The target was a carrier domain-containing protein from Sphingobacteriaceae.

Target sequence: MTIKEALTTKAENLSLSSAKVELALYEANFDGATEYNAELQGMQLDLVYVTLLLESISVSEVREDDVSIKFTSDLKGIVSAIMRKWGLVDPFAPARPTVKQKQIW

Starting nanobody, numbered sequentially rather than by an antibody scheme: QVQLVESGGGLVQTGDSLRLSCAASGRTSSINIMGWFRQAPGKERELVAAILWRFGNTYYADFAKGRFTISRDNAKNMLYLRMSSLKPEDTAVYYCAAAKNNSGNTSESDYDYWGQGTQVTVSS

In silico complex, binder last:
Amino acid sequence: MTIKEALTTKAENLSLSSAKVELALYEANFDGATEYNAELQGMQLDLVYVTLLLESISVSEVREDDVSIKFTSDLKGIVSAIMRKWGLVDPFAPARPTVKQKQIW
Amino acid sequence: QVQLVESGGGLVQTGDSLRLSCAASGRTSSINIMGWFRQAPGKERELVAAILWRFGNTYYADFAKGRFTISRDNAKNMLYLRMSSLKPEDTAVYYCAAAKNNSGNTSESDYDYWGQGTQVTVSS
């Protein structure tokens, strides 16, 4: 599969347009037509998906009804899982003391 | 605008180890992925190993797994390939390569910058 197909599949829950997927890849310095290799592109493509999730969370938190609260809670869970997968700081976890933190790009 | 210069090749015997080095210079801040390719006489150039320049995640061709180690030193702009348990079929010209975007993979067409290569010859 191509890198564009991989991101489209990862982000199916966000119902993104093809143009939005292409823009996200372009801003992350990906050629979406290139063959996807999970060992080389998996981490950074997951981080593109996290960016898209955070955008969706921000838009949905303007509404405070039960449907919006459930939806944003589900998306926050996905962000947390991805960040833990790569050993990165989870923005929705309780804060804890750290001397050094891993930076992401 | 990136220059790559390999070194460390030579003639060795079966079972020996060898470390290749690649010095990168120029606009090295534009590099996202680096790799080692090899080309034996009469064969196509093939990926040996690749590394995410900033993050250090690695990829190895099947023939390299367990025998070869790719590493880098970002402060010195150096890429390395440590080859152990060398076999005659590892005889090839080894090339250092760099890709500007995050889509660099196993194809030589994915890479934008190339060194001139260093010969590795493994005798029986």
């Amino acid at each position: 599969m191509t890198i564009k197909e991989a991101l489209t599949t990862k982000a199916e829950n966000l119902s993104l347009s093809s143009a939005k997927v292409e823009l996200a890849l372009y801003e992350a310095n990906f050629d979406g037509a290139t063959e996807y290799n999970a060992e080389l592109q998996g981490m950074q493509l997951d981080l593109v998906y996290v960016t898209l999730l955070l955008e969706s969370i921000s838009v949905s938190e303007v509404r405070e009804d039960d449907v919006s609260i459930k939806f944003t809670s589900d998306l926050k869970g996905i962000v947390s899982a991805i960040m833990r997968k790569w050993g990165l700081v989870d923005p929705f976890a309780p804060a804890r003391p750290t001397v050094k933190q891993k930076q992401i790009w | 605008q990136v220059q790559l210069v390999e070194s460390g090749g030579g003639l060795v015997q079966t079972g020996d180890s060898l470390r290749l080095s690649c010095a990168a210079s120029g606009r090295t801040s534009s590099i996202n992925i680096m790799g080692w390719f090899r080309q034996a006489p009469g064969k196509e150039r093939e990926l040996v190993a690749a590394i995410l320049w900033r993050f250090g995640n690695t990829y190895y061709a099947d023939f390299a797994k367990g025998r070869f180690t790719i590493s880098r030193d970002n402060a010195k702009n150096m890429l390395y390939l440590r080859m152990s348990s060398l076999k005659p079929e590892d005889t090839a010209v080894y090339y250092c390569a760099a890709a500007k975007n995050n889509s660099g993979n196993t194809s030589e067409s994915d890479y934008d910058y190339w060194g001139q290569g260093t010969q590795v010859t493994v005798s029986s």

All structures and binding outcomes described here were computed, and none was measured.

## Variant 1

Tyr59→Phe + Asn105→Gln gave a large predicted loss against the starting design, which remained the parent. Binder Tyr59, in CDR2, had rested against target Asn37, Glu39 and Leu40, while Asn105, in CDR3, had hydrogen-bonded to target Asn37 and the Glu35 backbone. The variant could not be placed reliably on the target. Removing a hydroxyl and lengthening an amide side chain are modest changes, but either may have disturbed a close fit.

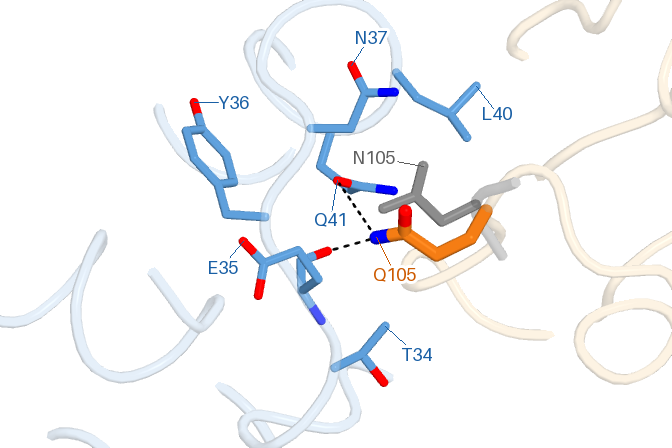
Binder Asn105→Gln is shown with the old side chain in gray, the new one in orange, and target residues including Glu35, Asn37 and Leu40 in blue. Here and below, any dashes link polar atoms that lie close in one sampled model; a bond that most other predictions lack is treated as absent in the text.

## Variant 2

The predicted effect of Ala50→Gly + Lys100→Leu + Asn101→Pro was strongly negative. In the parent, Ala50 touched target Leu40, and both Asn101 and the Lys100 backbone engaged target Asn29. No dependable binding arrangement emerged for the variant. Proline may have distorted CDR3, although its effect could not be separated from those of the other replacements.

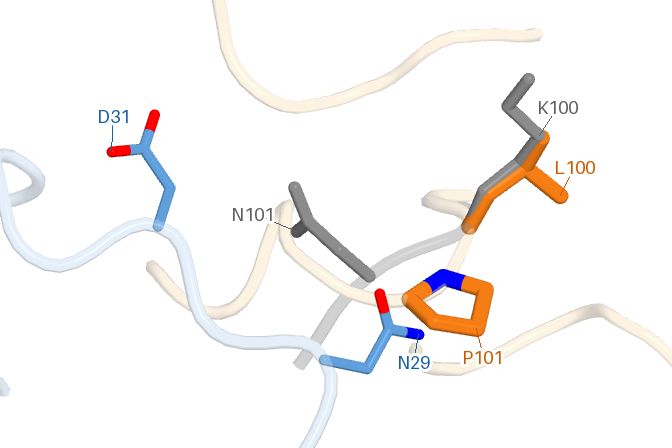
Binder Asn101→Pro and Lys100→Leu are overlaid on the parent's pose beside target Asn29 and Asp31.

## Variant 3

Leu52→Asn + Asn101→Ile + Asn102→Leu produced a predicted gain and became the parent. Where binder Leu52 had only leaned on target Leu40, asparagine hydrogen-bonded to that residue's backbone and to target Gln44. Binder Ile101 lay against target Asp31 instead of Asn29. Leu102 gave up hydrogen bonds to target Ala28 and Gln44, but packed against Phe30 and Gln44, and its backbone paired with that of Asp31 as well as Asn29.

Nearby, the backbones of binder Ser103 and Gly104 gained bonds to target Thr34 and Glu35, respectively, while the bonds from Lys100 to target Asn29 and from Ser103 to target Asp31 disappeared. Both the polar contacts in CDR2 and the reseating of CDR3 could have contributed.

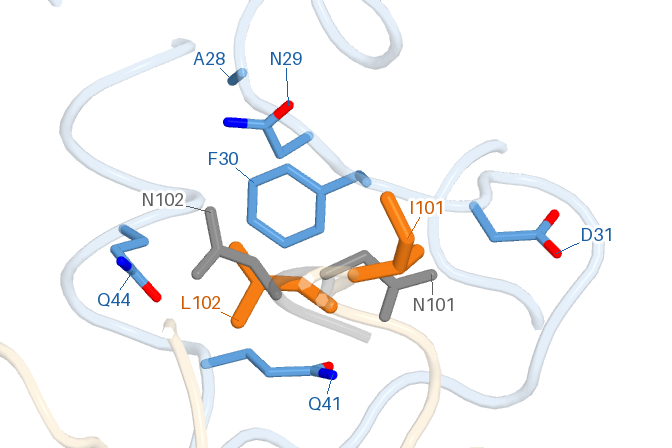
Binder Asn102→Leu and Asn101→Ile are shown with target Asn29, Phe30, Asp31 and Gln44.

## Variant 4

The variant carrying Phe55→Tyr + Ile101→Asn + Leu102→Asn was expected to be a weaker binder. Either ring at binder position 55 contacted target Met43 and Gln44. The restored asparagines recovered earlier contacts with target Ala28 and Asn29 but lost the packing and backbone pairing at Asp31, and binder Asn52 lost its bond to target Leu40. This pattern suggested that the hydrophobic pair seated the binder better.

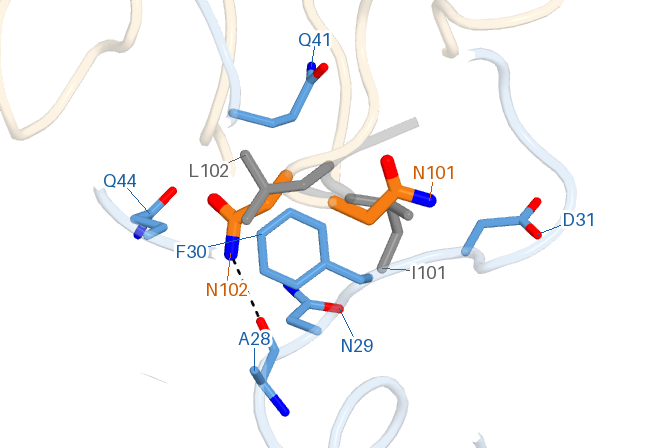
Binder Leu102→Asn and Ile101→Asn appear near target Ala28, Asn29, Phe30 and Asp31.

## Variant 5

A large predicted loss followed Ile51→Val + Asn52→His + Leu102→Pro, and the modelled placement was uncertain. Binder Ile51 had only grazed target Leu40, making the other replacements likelier causes. Histidine may not have reproduced the hydrogen bonds of Asn52, and proline, which lacks a backbone NH, plausibly disrupted the pairing of position 102 with target Asn29 and Asp31.

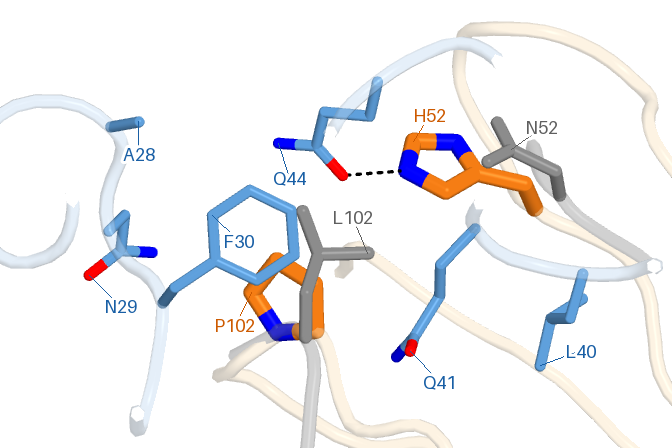
Binder Leu102→Pro and Asn52→His are shown with target Asn29, Phe30, Leu40 and Gln44.

## Variant 6

For Asn57→Thr + Gly104→Ser, the predicted effect was positive, and both replacements were carried forward. Binder Asn57 had made only glancing contacts, whereas threonine hydrogen-bonded to the backbone of target Leu40 and rested on Met43, a combination suited to its hydroxyl and methyl groups. Binder Ser104 kept a backbone bond to target Asn37 but packed against Glu35 instead of pairing with its backbone. Among other shifts, binder Asn52 exchanged its bond to target Leu40 for one to Gln41, and binder Tyr59 regained contact with target Asn37.

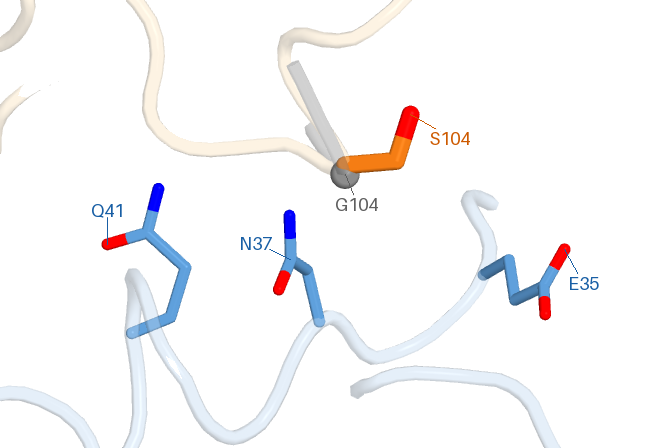
Binder Gly104→Ser is shown beside target Glu35, Asn37 and Gln41.

## Variant 7

Ile33→Val alone brought a predicted gain and was incorporated into the parent. In CDR1, the isoleucine had pressed against target Leu40; the smaller valine only brushed Leu40 and Gln41. No substantial new contact explained the gain, although removing a carbon may have relieved crowding against the target helix.

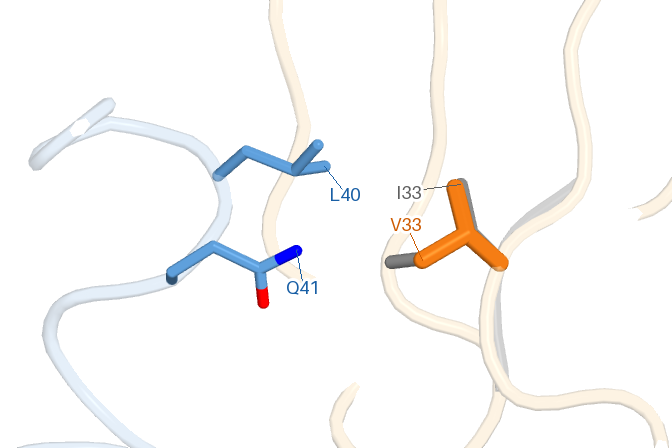
Binder Ile33→Val appears next to target Leu40 and Gln41.

## Variant 8

With Asn32→Arg + Asn52→Arg + Thr57→Arg, the nanobody was expected to be a much weaker binder, and no reliable complex was obtained. Binder Asn32 had been peripheral, but Asn52 had bonded to target Gln41 and Gln44, and Thr57 to the backbone of target Leu40. Long, charged side chains probably fitted poorly where short polar ones had approached the helix closely.

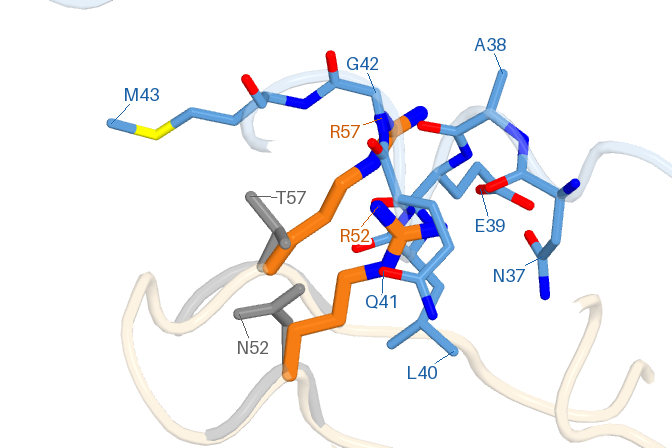
Binder Asn52→Arg and Thr57→Arg are superimposed on the parent's pose near target Glu39, Leu40, Gln41 and Met43.

## Variant 9

Arg54→Gln + Asn105→Met resulted in a large predicted loss. Binder position 54 lost only a marginal contact with target Gln44. Met105 still lay against target Leu40, as Asn105 did in the parent, but lacked its hydrogen bond to Gln41. Binder Asn52 and Leu102 also lost contacts with that glutamine, suggesting that the interactions around it depended on one another.

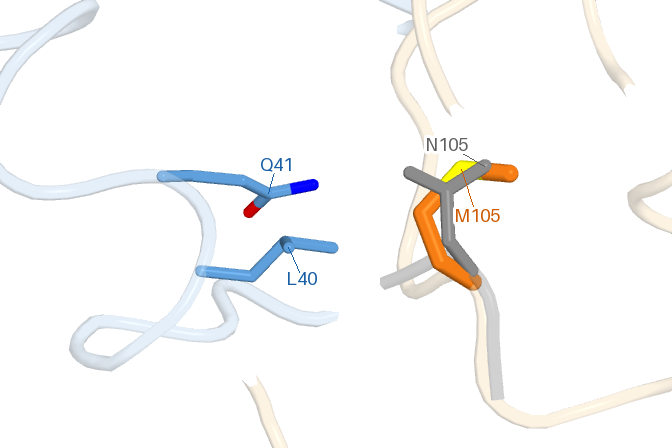
Binder Asn105→Met is shown with target Leu40 and Gln41.

## Variant 10

Asn52→Tyr + Phe55→Gln had a strongly negative predicted effect and left the binder's position unresolved. In the parent, Phe55 covered target Met43, Gln44 and Leu47, a largely hydrophobic patch that glutamine would probably match poorly. Tyrosine may also have been too bulky for the site where binder Asn52 bridged target Gln41 and Gln44.

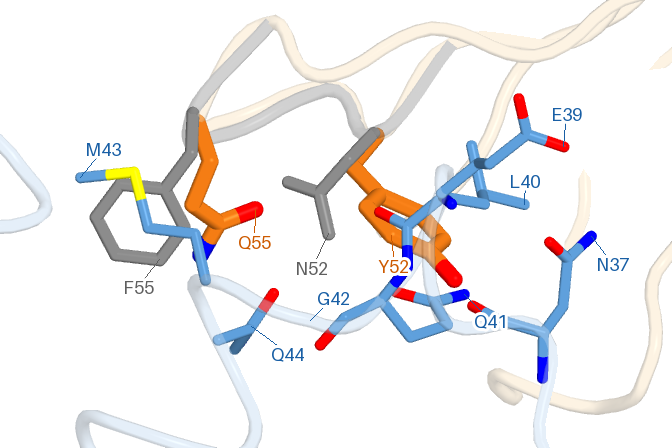
Binder Phe55→Gln and Asn52→Tyr are laid onto the parent's pose beside target Leu40, Gln41, Met43 and Gln44.

## Variant 11

Phe55→Leu + Thr57→Asp + Ser103→Tyr was expected to yield a far weaker binder. Without a trustworthy model of the complex, several explanations remained open. Leucine removed the ring over target Met43 and Leu47, aspartate introduced charge near the target's Leu40 backbone, and tyrosine added bulk where binder Ser103 had fitted against target Thr34 and Gln41.

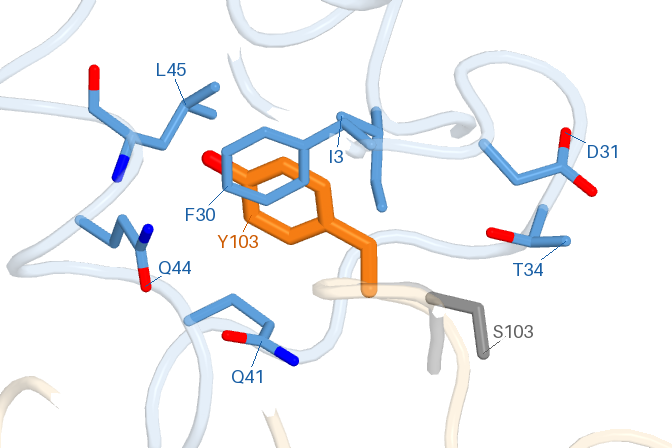
Binder Ser103→Tyr is overlaid on the parent's pose among target Phe30, Asp31, Thr34 and Gln41.

## Variant 12

The single replacement Asn105→Tyr caused a large predicted loss, with no convincing placement on the target. Binder Asn105 had touched target Leu40 and hydrogen-bonded to Gln41, and the larger ring presumably could not preserve that geometry. The losses in variants carrying glutamine or methionine here were consistent with a need for a short amide, although those variants contained other replacements.

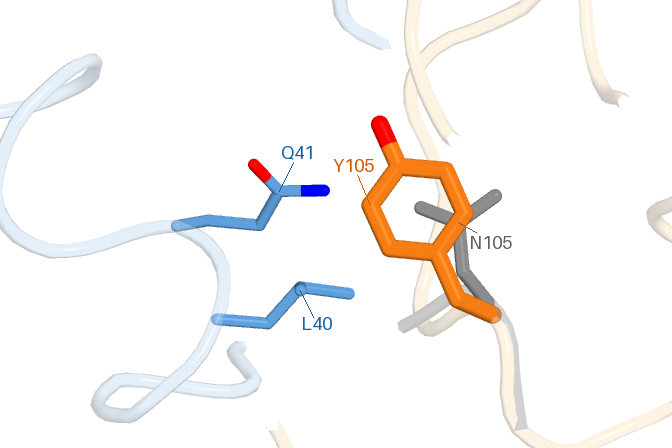
Binder Asn105→Tyr is superimposed on the parent's pose next to target Leu40 and Gln41.

## Variant 13

Phe55→Tyr + Ser104→Gly left predicted binding essentially unchanged, and the parent was retained. Binder Tyr55 preserved the contacts with target Met43, Gln44 and Leu47. Gly104 kept the backbone bond to target Asn37 and replaced packing against Glu35 with backbone pairing, apparently an even exchange.

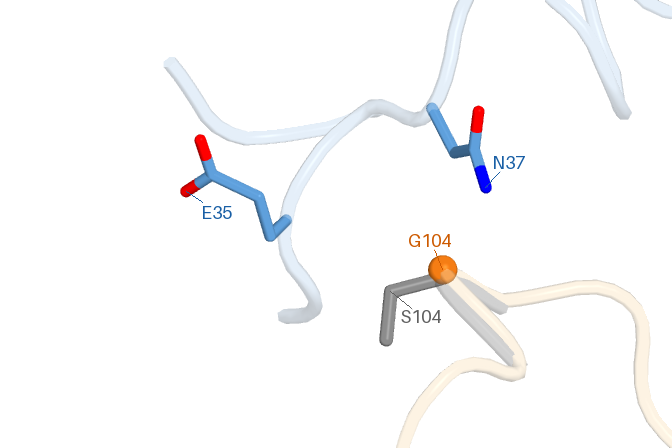
Binder Ser104→Gly is shown beside target Glu35 and Asn37.

## Variant 14

On its own, Phe55→Tyr had a neutral predicted effect and was not adopted. The ring again covered target Met43, Gln44 and Leu47, and its hydroxyl added no bond to the target. By inference, Ser104→Gly had also been neutral, the gain in variant 6 probably owed more to Thr57, and the loss in variant 4 probably arose in CDR3.

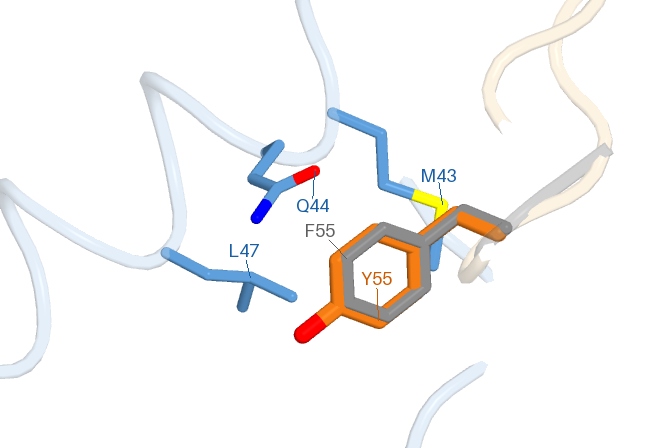
Binder Phe55→Tyr appears with target Met43, Gln44 and Leu47.

## Variant 15

A large predicted loss accompanied Asn52→Leu + Phe55→Tyr + Thr57→Gly. Binder Leu52 touched target Leu40 but could not supply the hydrogen bonds to Gln41 and Gln44. Gly57 lost both the bond to target Leu40 and the contact with Met43, and Tyr55 no longer reached target Leu47. Since tyrosine alone had been tolerated, positions 52 and 57 were the likely sources of the loss.

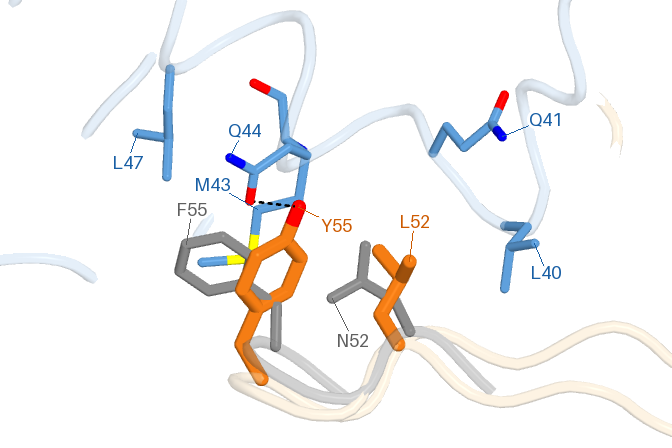
Binder Phe55→Tyr and Asn52→Leu are shown with target Leu40, Gln41, Met43, Gln44 and Leu47.

## Variant 16

The predicted effect of Asn52→Leu + Thr57→Asn + Ser104→Gly, all returns to starting residues, was strongly negative. Binder Leu52 and Asn57 still touched the target helix, but the hydrogen bonds from these positions to Leu40, Gln41 and Gln44 were gone. Binder Leu102 and Ser103 also lost contacts with target Gln41, and Gly104 no longer engaged target Glu35. As glycine had been tolerated earlier, the missing CDR2 bonds offered the better explanation.

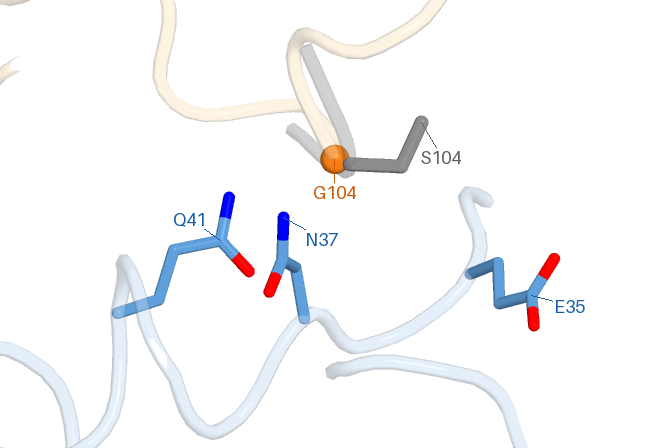
Binder Ser104→Gly is shown near target Glu35, Asn37 and Gln41.

## Variant 17

Tyr59→Arg + Ser104→Ala gave a predicted loss. Binder Ala104 retained the serine's contacts with target Glu35 and Asn37, whereas Arg59 touched only Asn37, losing Glu39 and Leu40. The loss of aromatic packing was therefore the more plausible cause, and no salt bridge to target Glu39 appeared in compensation.

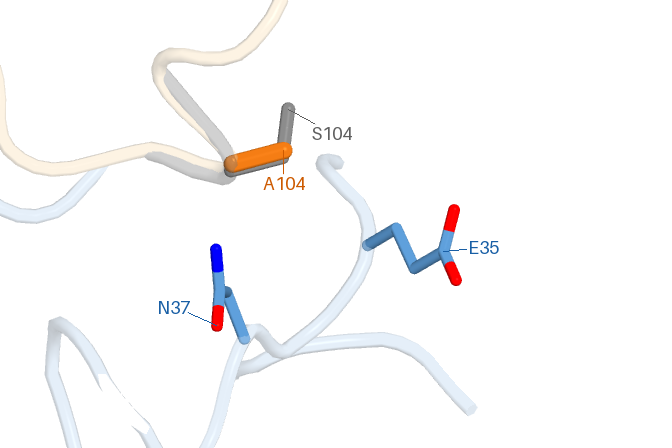
Binder Ser104→Ala appears beside target Glu35 and Asn37.

## The final design and the target's preferences

Variant 7 was the best design overall and was expected to be a much stronger binder than the starting nanobody, with a confidently modelled interface. It carried Ile33→Val + Leu52→Asn + Asn57→Thr + Asn101→Ile + Asn102→Leu + Gly104→Ser.

Final sequence: QVQLVESGGGLVQTGDSLRLSCAASGRTSSINVMGWFRQAPGKERELVAAINWRFGTTYYADFAKGRFTISRDNAKNMLYLRMSSLKPEDTAVYYCAAAKILSSNTSESDYDYWGQGTQVTVSS

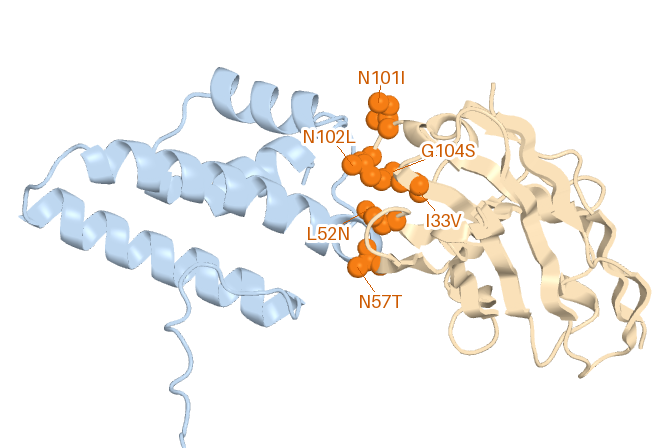
The final complex is shown with the target in pale blue, the binder in pale orange, and side chains that differ from the start as orange spheres.

Along the target helix from Glu39 to Leu47, the predictions favored short hydrogen-bonding side chains flanked by aromatic rings. Binder Asn52 bridged target Gln41 and Gln44, Thr57 reached the backbone of target Leu40, and Asn105 also bonded to target Gln41. Phenylalanine or tyrosine at binder position 55 covered target Met43 and Leu47, while binder Tyr59 and Ala50 lay against target Leu40. Beside that leucine, valine was preferred to isoleucine at binder position 33.

Along the target loop from Asn29 to Asn37, the predictions favored a CDR3 that bonded through its backbone and carried the hydrophobic pair Ile101 and Leu102, followed by small residues, with serine or glycine serving at position 104. They disfavored tyrosine at 105 most directly. Combined replacements also argued against other long side chains there, proline at 101 or 102, bulky or nonpolar residues at 52, charge or glycine at 57, bulk at 103, and removal of the ring at 55 or 59.